The target is an S-protein homolog from yellow lupin (Lupinus luteus), a member of a family of small plant proteins named after the S-protein of poppy self-incompatibility; the sequence shown may cover one domain of it.

Target sequence: MIMVGSSIHTLRFFSLSLLVVSLVTLSDGRSVNIKNYLRNDLLSILCRSEDKHLGMKVLNYERELTLPIEAKISKTSTFTCNMEWNGRIHKLDVFNSERDGKVGKDLKWSIQNDRPCLWNYSTNKYDLCKYSYS

The site combined strands and loops. The target's strands supplied S44, L46, R48, K57, V58, R63, N82, M83, E84, W85 and I89, and its loops supplied N40, D41, L42, M56 and N60. It therefore offered greasy surface (L42, L46, M56, V58, I89) interrupted by charges of both signs: D41 and E84 were negative, R48, K57 and R63 positive.

The binder was a nanobody, a single antibody domain that reaches its target mainly through three loops, CDR1, CDR2 and CDR3. Residues were numbered sequentially along each chain.

Starting binder sequence: QVQLVESGGGLVQAGGSLRLSCAASGYLGGVTFMGWFRQAPGKEREGVAAMDLKDGETLYADSVKGRFTISRDKGKNTVYLQMDSLKPEDTATYYCAAFFVLGDDLLSKQWGQGTQVTVSS

Here is the predicted structure of the unmutated complex.
């Protein structure tokens, strides 16, 4: 005799808790900090990534801008700042996932007239000055 | 193109006051900040004050903070620099600037002709 009427209870139709659709900005847990060390100058700065467009900011001396680093499903991401002072444009990749992806700490930049310098956590100074504006 | 016309410069004794005006005219699309710069003889141009036109937020160079005030007419394209407690070291040509973003990311400024401020001791 074959048993008839074995049934499997249907699963729940869906879980809306799995579909919380609010666009949560994913954070890498790190930030980029950009500090104006142009003595007696106003730094015009505009930073963007592929997905994020920040409006222009103007920073007086020793003021800073902090940008959260967004985690991306793709491995490649770049956060670029265009800056202007004295009628000249200066461009800096303030975060690049290939260059900086292994750094486990916030990136802290000093904007100086001749070159940008990165914070060195070993010395607690902006003494990593091997970078340049493009 | 935006055009900027400064006025209100002049000769003043130390401790005195002046009020500079900058009237903006023409096409103002892309203008995000307006501000004041100055250049003394033999020195580089330096920033003095700026205002975010979106929300009215202001910033000042440390050398003028508490003495100078940037303001604007509400809904107008005129900014002012009130300069109080003037010192001889404030002597310079003062320039108004309009800050632009062109396209996605090109930062530029449009400048006025400048107005002379001379502070005698």
């Amino acid at each position: 005799m074959i048993m008839v009427g074995s049934s499997i209870h249907t699963l729940r139709f869906f879980s809306l808790s799995l579909l919380v659709v609010s666009l949560v900005t994913l954070s890498d847990g790190r930030s980029v900090n950009i500090k104006n060390y142009l003595r007696n100058d106003l730094l015009s700065i505009l930073c963007r990534s592929e997905d994020k467009h920040l409006g222009m900011k103007v920073l007086n001396y020793e003021r800073e801008l902090t940008l959260p680093i967004e985690a991306k499903i793709s491995k490649t991401s770049t956060f670029t700042c265009n800056m202007e002072w004295n009628g000249r444009i200066h461009k800096l990749d303030v975060f690049n996932s290939e260059r900086d992806g292994k750094v486990g700490k916030d990136l802290k930049w000093s904007i100086q007239n001749d070159r940008p310098c990165l914070w060195n956590y070993s010395t607690n100074k902006y003494d990593l000055c091997k970078y340049s504006y493009s | 193109q935006v055009q900027l016309v400064e006025s209100g410069g002049g000769l003043v004794q130390a401790g005195g006051s002046l009020r500079l005006s900058c009237a903006a005219s023409g096409y103002l699309g892309g203008v995000t900040f307006m501000g004041w710069f100055r250049q003394a003889p033999g020195k580089e141009r330096e920033g003095v004050a700026a205002m975010d036109l979106k929300d009215g937020e202001t910033l000042y160079a440390d050398s003028v903070k508490g003495r100078f005030t940037i303001s604007r007419d509400k809904g107008k394209n005129t900014v002012y620099l009130q300069m109080d407690s003037l010192k001889p070291e404030d002597t310079a040509t003062y320039y108004c600037a309009a800050f632009f973003v062109l396209g996605d990311d090109l930062l530029s400024k449009q400048w006025g002709q400048g107005t002379q401020v001379t502070v005698s001791s």

In the starting pose, the binder's CDR3 did much of the work. Its F99 sat against the target's M56 and V58, L107 lay across a broad patch from S44 to E84, D105 paired with R48, and K109 paired with E84. F33 in CDR1 and L59 in CDR2 covered the area around V58, while the framework residue G47 formed a backbone-to-backbone hydrogen bond with N40.

Both the structures and the changes in binding described here were computed, not measured. Each mutant was compared with the template, meaning the best design up to that point.

## F to Y at position 33

The first mutation was in CDR1. In the template, the binder's F33 lay against the target's M56, K57 and V58, a contact built entirely on its aromatic ring.

The likely effect of F to Y at position 33 was that binding got stronger, by a plain margin in the prediction. Y33 still rested on K57 and V58, and its side chain gained a hydrogen bond to the backbone of V58. Tyrosine keeps the aromatic ring and adds a polar hydroxyl, so the extra hydrogen bond probably accounted for the gain. This mutant became the template.

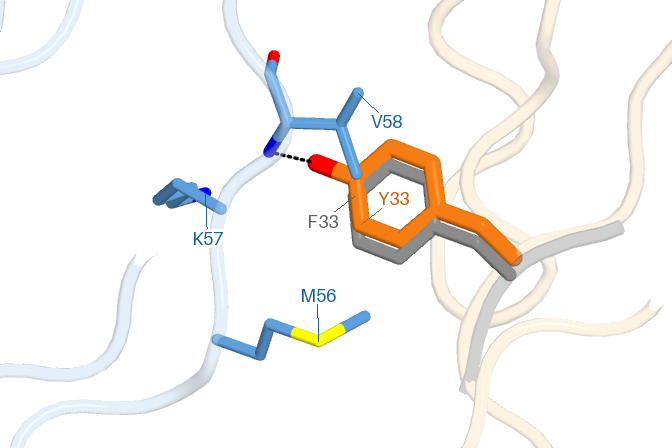
Close-up of F to Y at position 33 near the target's M56, K57 and V58, with the old side chain in gray, the new one in orange and the target's residues in blue. These views use one predicted model apiece and draw its polar contacts as dashes; the text goes by what most predictions agree on, which may be fewer bonds.

## K to H at position 109

K109 sat near the end of CDR3, where its positive charge formed a salt bridge with the target's E84. The mutation replaced it with histidine.

Predicted affinity of the binder for the target following K to H at position 109, with the template as reference, decreased by a large margin. The model did not settle on a reliable pose, so no new contacts can be described. Histidine is mostly uncharged at neutral pH, and a weakened attraction to E84 is a reasonable inference. The template was unchanged.

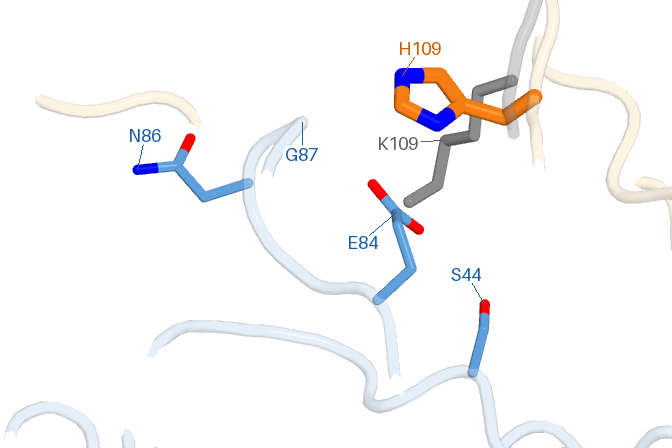
Close-up of K to H at position 109, with the target's S44, E84, N86 and G87.

## K to R at position 109

The same lysine, with its salt bridge to the target's E84, was next replaced by arginine, which is also positively charged but larger.

K to R at position 109 was predicted to leave the binder an equally good one. R109 formed salt bridges with both D41 and E84, its side chain made hydrogen bonds to the backbones of L42 and E84, and it also lay against E84. The longer contact list did not translate into a predicted gain, and the contacts do not explain why. Keeping the positive charge probably explains why nothing was lost. The mutation was not carried forward at this point.

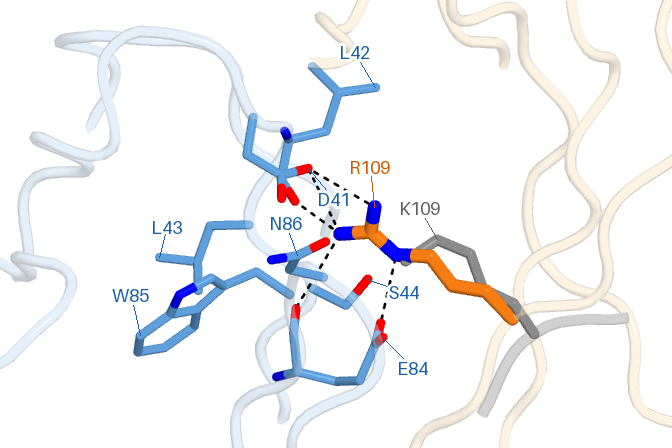
Close-up of K to R at position 109, with the target's D41, L42, L43, S44, E84, W85 and N86.

## D to N at position 104

D104, also in CDR3, made only marginal contact with the target's L46. The mutation to asparagine kept the size nearly the same and removed the negative charge.

The D to N change at position 104 was predicted to be neutral for binding. N104 made the same marginal contact with L46. With so little contact on either side of the swap, the charge at this position probably mattered little. The template stayed as it was.

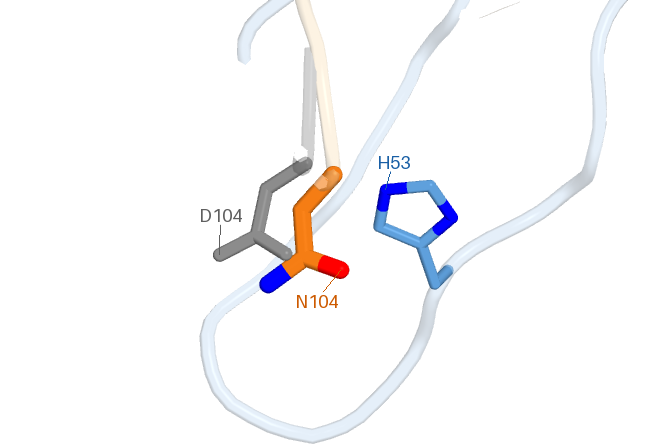
Close-up of D to N at position 104, with the target's H53.

## F to I at position 100 with K to R at position 109

This mutant carried two mutations. F100, in CDR3, only brushed the target's M56, and K109 held its salt bridge with E84. The first became isoleucine and the second arginine.

The likely effect of F to I at position 100 together with K to R at position 109 was that binding got stronger, again by a plain margin. I100 still only brushed M56, R109 made the same contacts with D41, L42 and E84 as it had alone, and the neighboring F99 now reached the target's L42. Since K to R alone had been neutral, the gain seems to have needed I100, either by itself or in combination with R109; F to I was never tried alone. Both mutations entered the template.

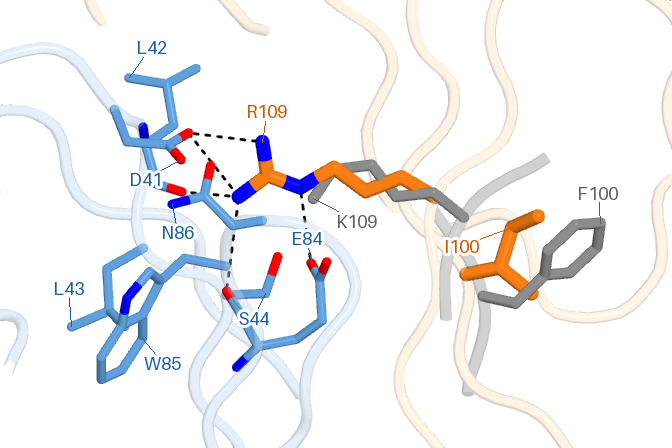
Close-up of K to R at position 109 and F to I at position 100, with the target's D41, L42, L43, S44, E84, W85 and N86.

## L to E at position 59

L59 in CDR2 rested on the target's L42, V58 and N60. The mutation put a negatively charged glutamate there, within reach of the positively charged R63.

Predicted affinity of the binder for the target following L to E at position 59, with the template as reference, decreased. E59 did form a salt bridge with R63, but the contacts with L42, V58 and N60 were gone. The binder's D62 also came close to the target's E62, which has the same charge, and L107 lost its contact with I45. The new salt bridge probably did not repay the loss of greasy contact. The template was kept.

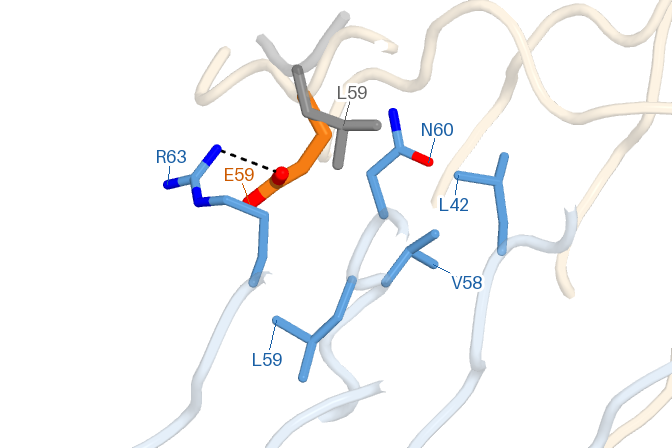
Close-up of L to E at position 59, with the target's L42, V58, L59, N60 and R63.

## L to Y at position 107

L107 was the broadest CDR3 contact, touching the target's S44, I45, L46, N82, M83 and E84. The mutation introduced a larger, aromatic and partly polar tyrosine.

L to Y at position 107 was predicted to leave the binder a much weaker one. Y107 made only slight contact with E84 and I89, and although F99 picked up S44, it lost L42. Tyrosine's bulk was probably a poor match for this patch. The mutation was dropped.

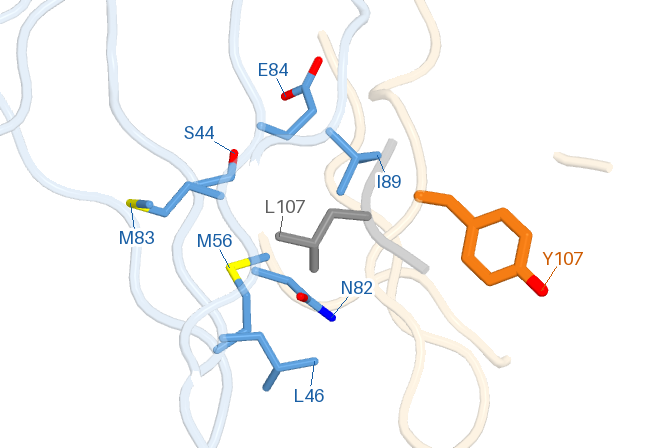
Close-up of L to Y at position 107, with the target's S44, L46, M56, N82, M83, E84 and I89.

## R to Y at position 109

R109, now part of the template, bridged the target's D41 and E84 and made side-chain hydrogen bonds to the backbones of L42 and E84. The mutation exchanged it for tyrosine, which is large but uncharged.

The R to Y change at position 109 was predicted to hurt binding, and by a large margin. No trustworthy pose emerged, so the new contacts are unknown. Tyrosine brings size and a hydroxyl but no positive charge to set against D41 and E84, which is the likeliest reason. R109 was retained.

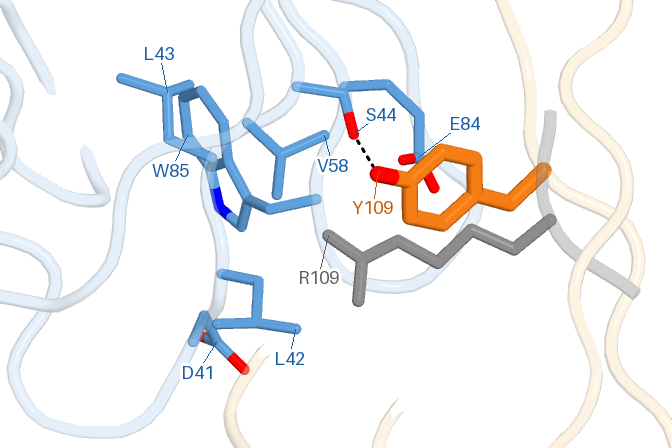
Close-up of R to Y at position 109, with the target's D41, L42, L43, S44, V58, E84 and W85.

## Y to K at position 33

Y33 lay against the target's M56, K57 and V58, and its side chain formed a hydrogen bond to the backbone of V58. The mutation replaced the aromatic ring with a flexible, positively charged chain.

The likely effect of Y to K at position 33 was that binding got much weaker. K33 still touched M56, K57 and V58, and its side-chain hydrogen bond moved to the backbone of M56, while F99 lost L42. The list of contacts thus changed little, but placing a positive charge beside K57 and giving up the ring were probably costly. Y33 stayed.

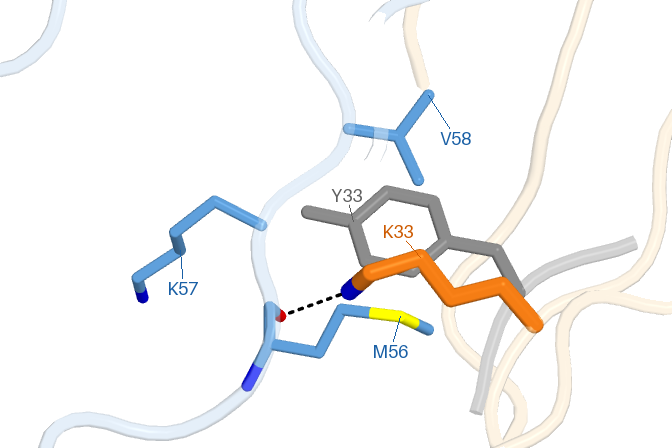
Close-up of Y to K at position 33, with the target's M56, K57 and V58.

## L to V at position 106

L106 in CDR3 touched only the edge of the target's I89. Valine is slightly smaller but just as greasy.

Predicted affinity of the binder for the target following L to V at position 106, with the template as reference, was maintained. V106 had no lasting contact with the target. Because the leucine had contributed so little, there was probably little to lose. The template did not change.

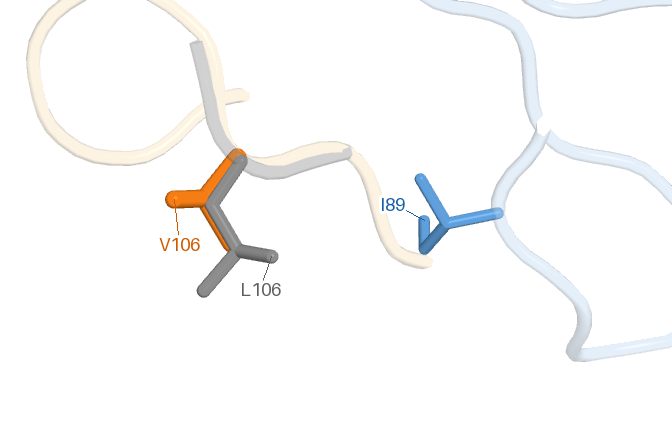
Close-up of L to V at position 106, with the target's I89.

## L to P at position 107

Position 107 was revisited. The template's leucine still covered the target's S44, I45, L46, N82, M83 and E84; this mutation replaced it with proline, a compact, nonpolar residue.

L to P at position 107 was predicted to leave the binder a stronger one, by a plain margin. P107 touched L46, N82, M83, E84 and I89, giving up S44 and I45, while F99 gained S44. This was an exchange of contacts more than a clear increase, so the contacts do not fully explain the gain. A compact greasy side chain at least appeared to suit the patch. P107 joined the template.

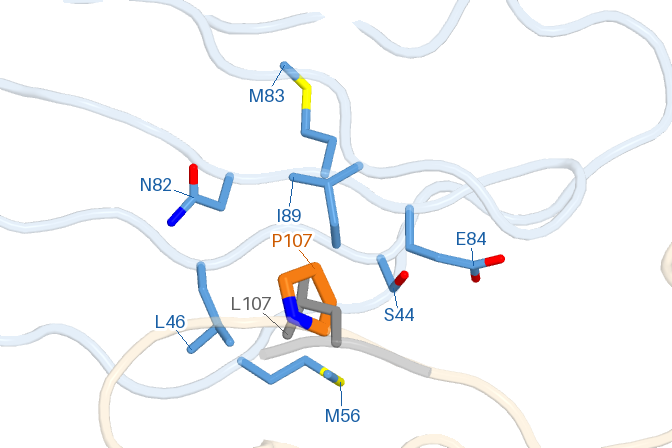
Close-up of L to P at position 107, with the target's S44, L46, M56, N82, M83, E84 and I89.

## R to G at position 109

R109 still held its salt bridges with the target's D41 and E84 and its hydrogen bonds to the backbones of L42 and E84. Glycine removed the side chain altogether.

The R to G change at position 109 was predicted to hurt binding by a large margin. Again the modelled pose was unreliable, so no replacement contacts can be named. The loss of the positive charge facing D41 and E84 is the simplest explanation, and it also fits the histidine and tyrosine mutants. The template kept R109.

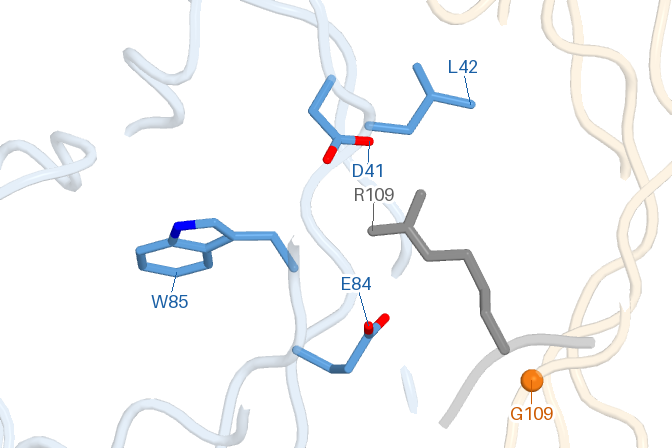
Close-up of R to G at position 109, with the mutant laid onto the earlier design's pose and the target's D41, L42, E84 and W85 drawn.

## P to A at position 107

P107 rested on the target's L46, N82, M83, E84 and I89. Alanine is also nonpolar, but smaller.

The likely effect of P to A at position 107 was that binding got much weaker. A107 made only faint contact with E84 and I89, and D105 no longer lay against R48. Alanine was probably too small to cover the patch. The template kept its proline.

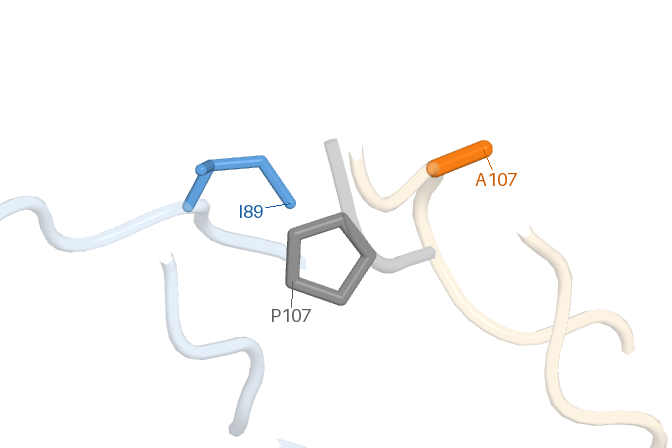
Close-up of P to A at position 107, with the old binder laid onto the new pose and the target's I89 drawn.

## F to G at position 99

F99 in CDR3 lay against the target's L42, S44, M56 and V58, at the center of the greasy part of the site. Glycine left no side chain there.

Predicted affinity of the binder for the target following F to G at position 99, with the template as reference, decreased by a large margin. G99 scarcely met M56. T32 moved onto M56 and Y33 formed a hydrogen bond with S44, but Y33 lost K57 and its hydrogen bond to the backbone of V58, and P107 lost L46. The missing ring was probably the main cost. F99 remained.

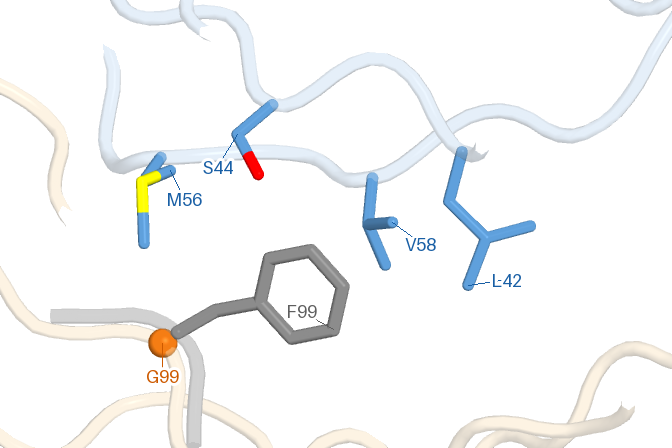
Close-up of F to G at position 99, with the target's L42, S44, M56 and V58.

## F to L at position 99

The same phenylalanine, with its contacts to the target's L42, S44, M56 and V58, was then changed to leucine, which is greasy but smaller and not aromatic.

F to L at position 99 was predicted to leave the binder a much weaker one. L99 kept only V58. D105 moved from lying against R48 to lying against L46, P107 lost L46, and R109 lost its hydrogen bond to the backbone of E84. Greasiness alone was apparently not enough; the size of the aromatic ring probably mattered. The template was unchanged.

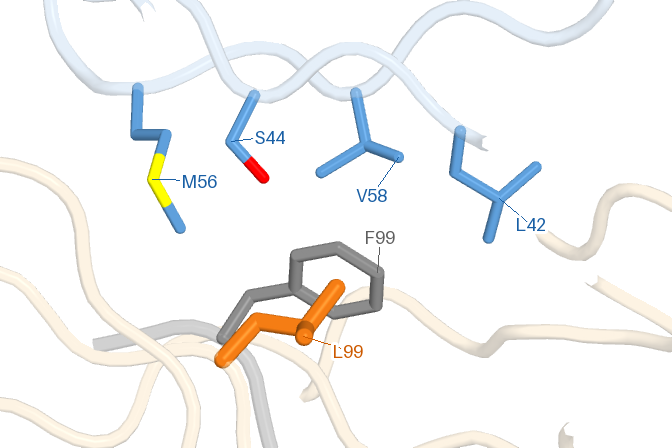
Close-up of F to L at position 99, with the target's L42, S44, M56 and V58.

## D to G at position 105 with P to F at position 107

Two CDR3 residues changed together. D105 formed a salt bridge with the target's R48 and hydrogen bonds with N82, one of them from its backbone; it became glycine. P107, resting on L46, N82, M83, E84 and I89, became phenylalanine.

The combined D to G and P to F change was predicted to hurt binding by a large margin. G105 kept only the backbone hydrogen bond to N82, while F107 touched everything the proline had, plus S44 and M56. The visible loss was the charge pairing with R48, but with both mutations present, the drop cannot be assigned to either one. Neither was carried forward.

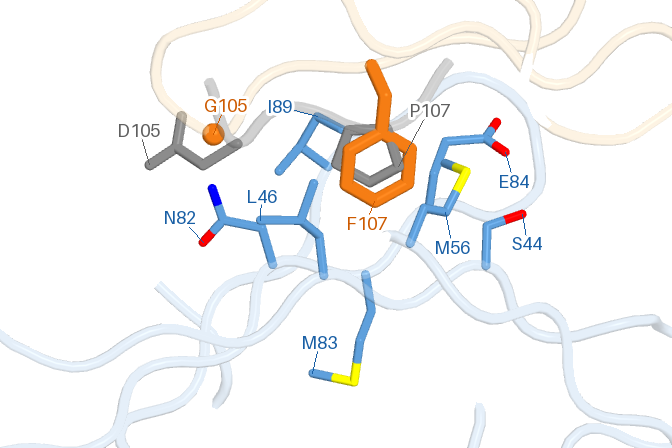
Close-up of P to F at position 107 and D to G at position 105, with the target's S44, L46, M56, N82, M83, E84 and I89.

## F to Y at position 99

F99, still against the target's L42, S44, M56 and V58, was changed to tyrosine, which keeps the ring and adds a hydroxyl.

The likely effect of F to Y at position 99 was that binding got neither stronger nor weaker. Y99 stayed on S44, M56 and V58, and its side chain formed a hydrogen bond to the backbone of L42. L106 gained N82 and I89, while R109 lost its hydrogen bond to the backbone of E84. Keeping the aromatic ring probably preserved binding, with the other gains and losses roughly balancing. The template stood.

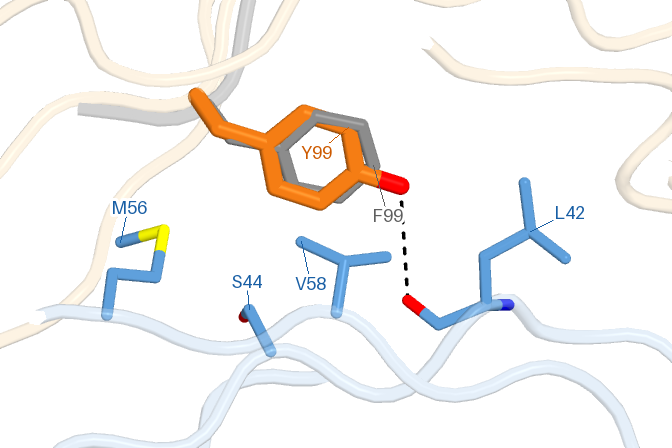
Close-up of F to Y at position 99, with the target's L42, S44, M56 and V58.

## The best design and what this target wants

The best design carried F33Y, F100I, L107P and K109R, and was predicted to bind far better than the starting binder.

Final binder sequence: QVQLVESGGGLVQAGGSLRLSCAASGYLGGVTYMGWFRQAPGKEREGVAAMDLKDGETLYADSVKGRFTISRDKGKNTVYLQMDSLKPEDTATYYCAAFIVLGDDLPSRQWGQGTQVTVSS

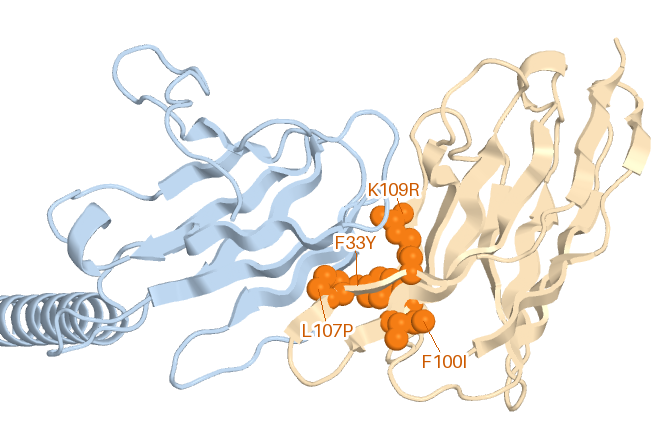
The whole final complex, with the target in pale blue, the binder in pale orange and the side chains that differ from the start as orange spheres.

The predictions favored a binder that covers the target's greasy surface with well-sized side chains and answers its charges at the edges. Position 99 wanted an aromatic ring over L42, S44, M56 and V58: phenylalanine and tyrosine served equally well, whereas leucine and glycine did not. Position 33 also favored an aromatic residue, with tyrosine best, and lysine beside K57 was to be avoided.

Position 109 needed a firm positive charge facing D41 and E84. Lysine and arginine were equivalent when swapped alone, while histidine, tyrosine and glycine all fared badly. Position 107 favored proline, then leucine; alanine was probably too small and tyrosine a poor fit, while phenylalanine was tried only alongside another mutation. Position 59 favored greasy leucine over glutamate, even though glutamate found a salt bridge.

Some lessons remain tentative. Isoleucine at position 100 seemed to help, but was seen only together with arginine at 109. Aspartate at 105, paired with R48, looks worth keeping, though its loss was never tested alone. Positions 104 and 106 tolerated the conservative swaps tried, so they offer room for change more than a source of affinity.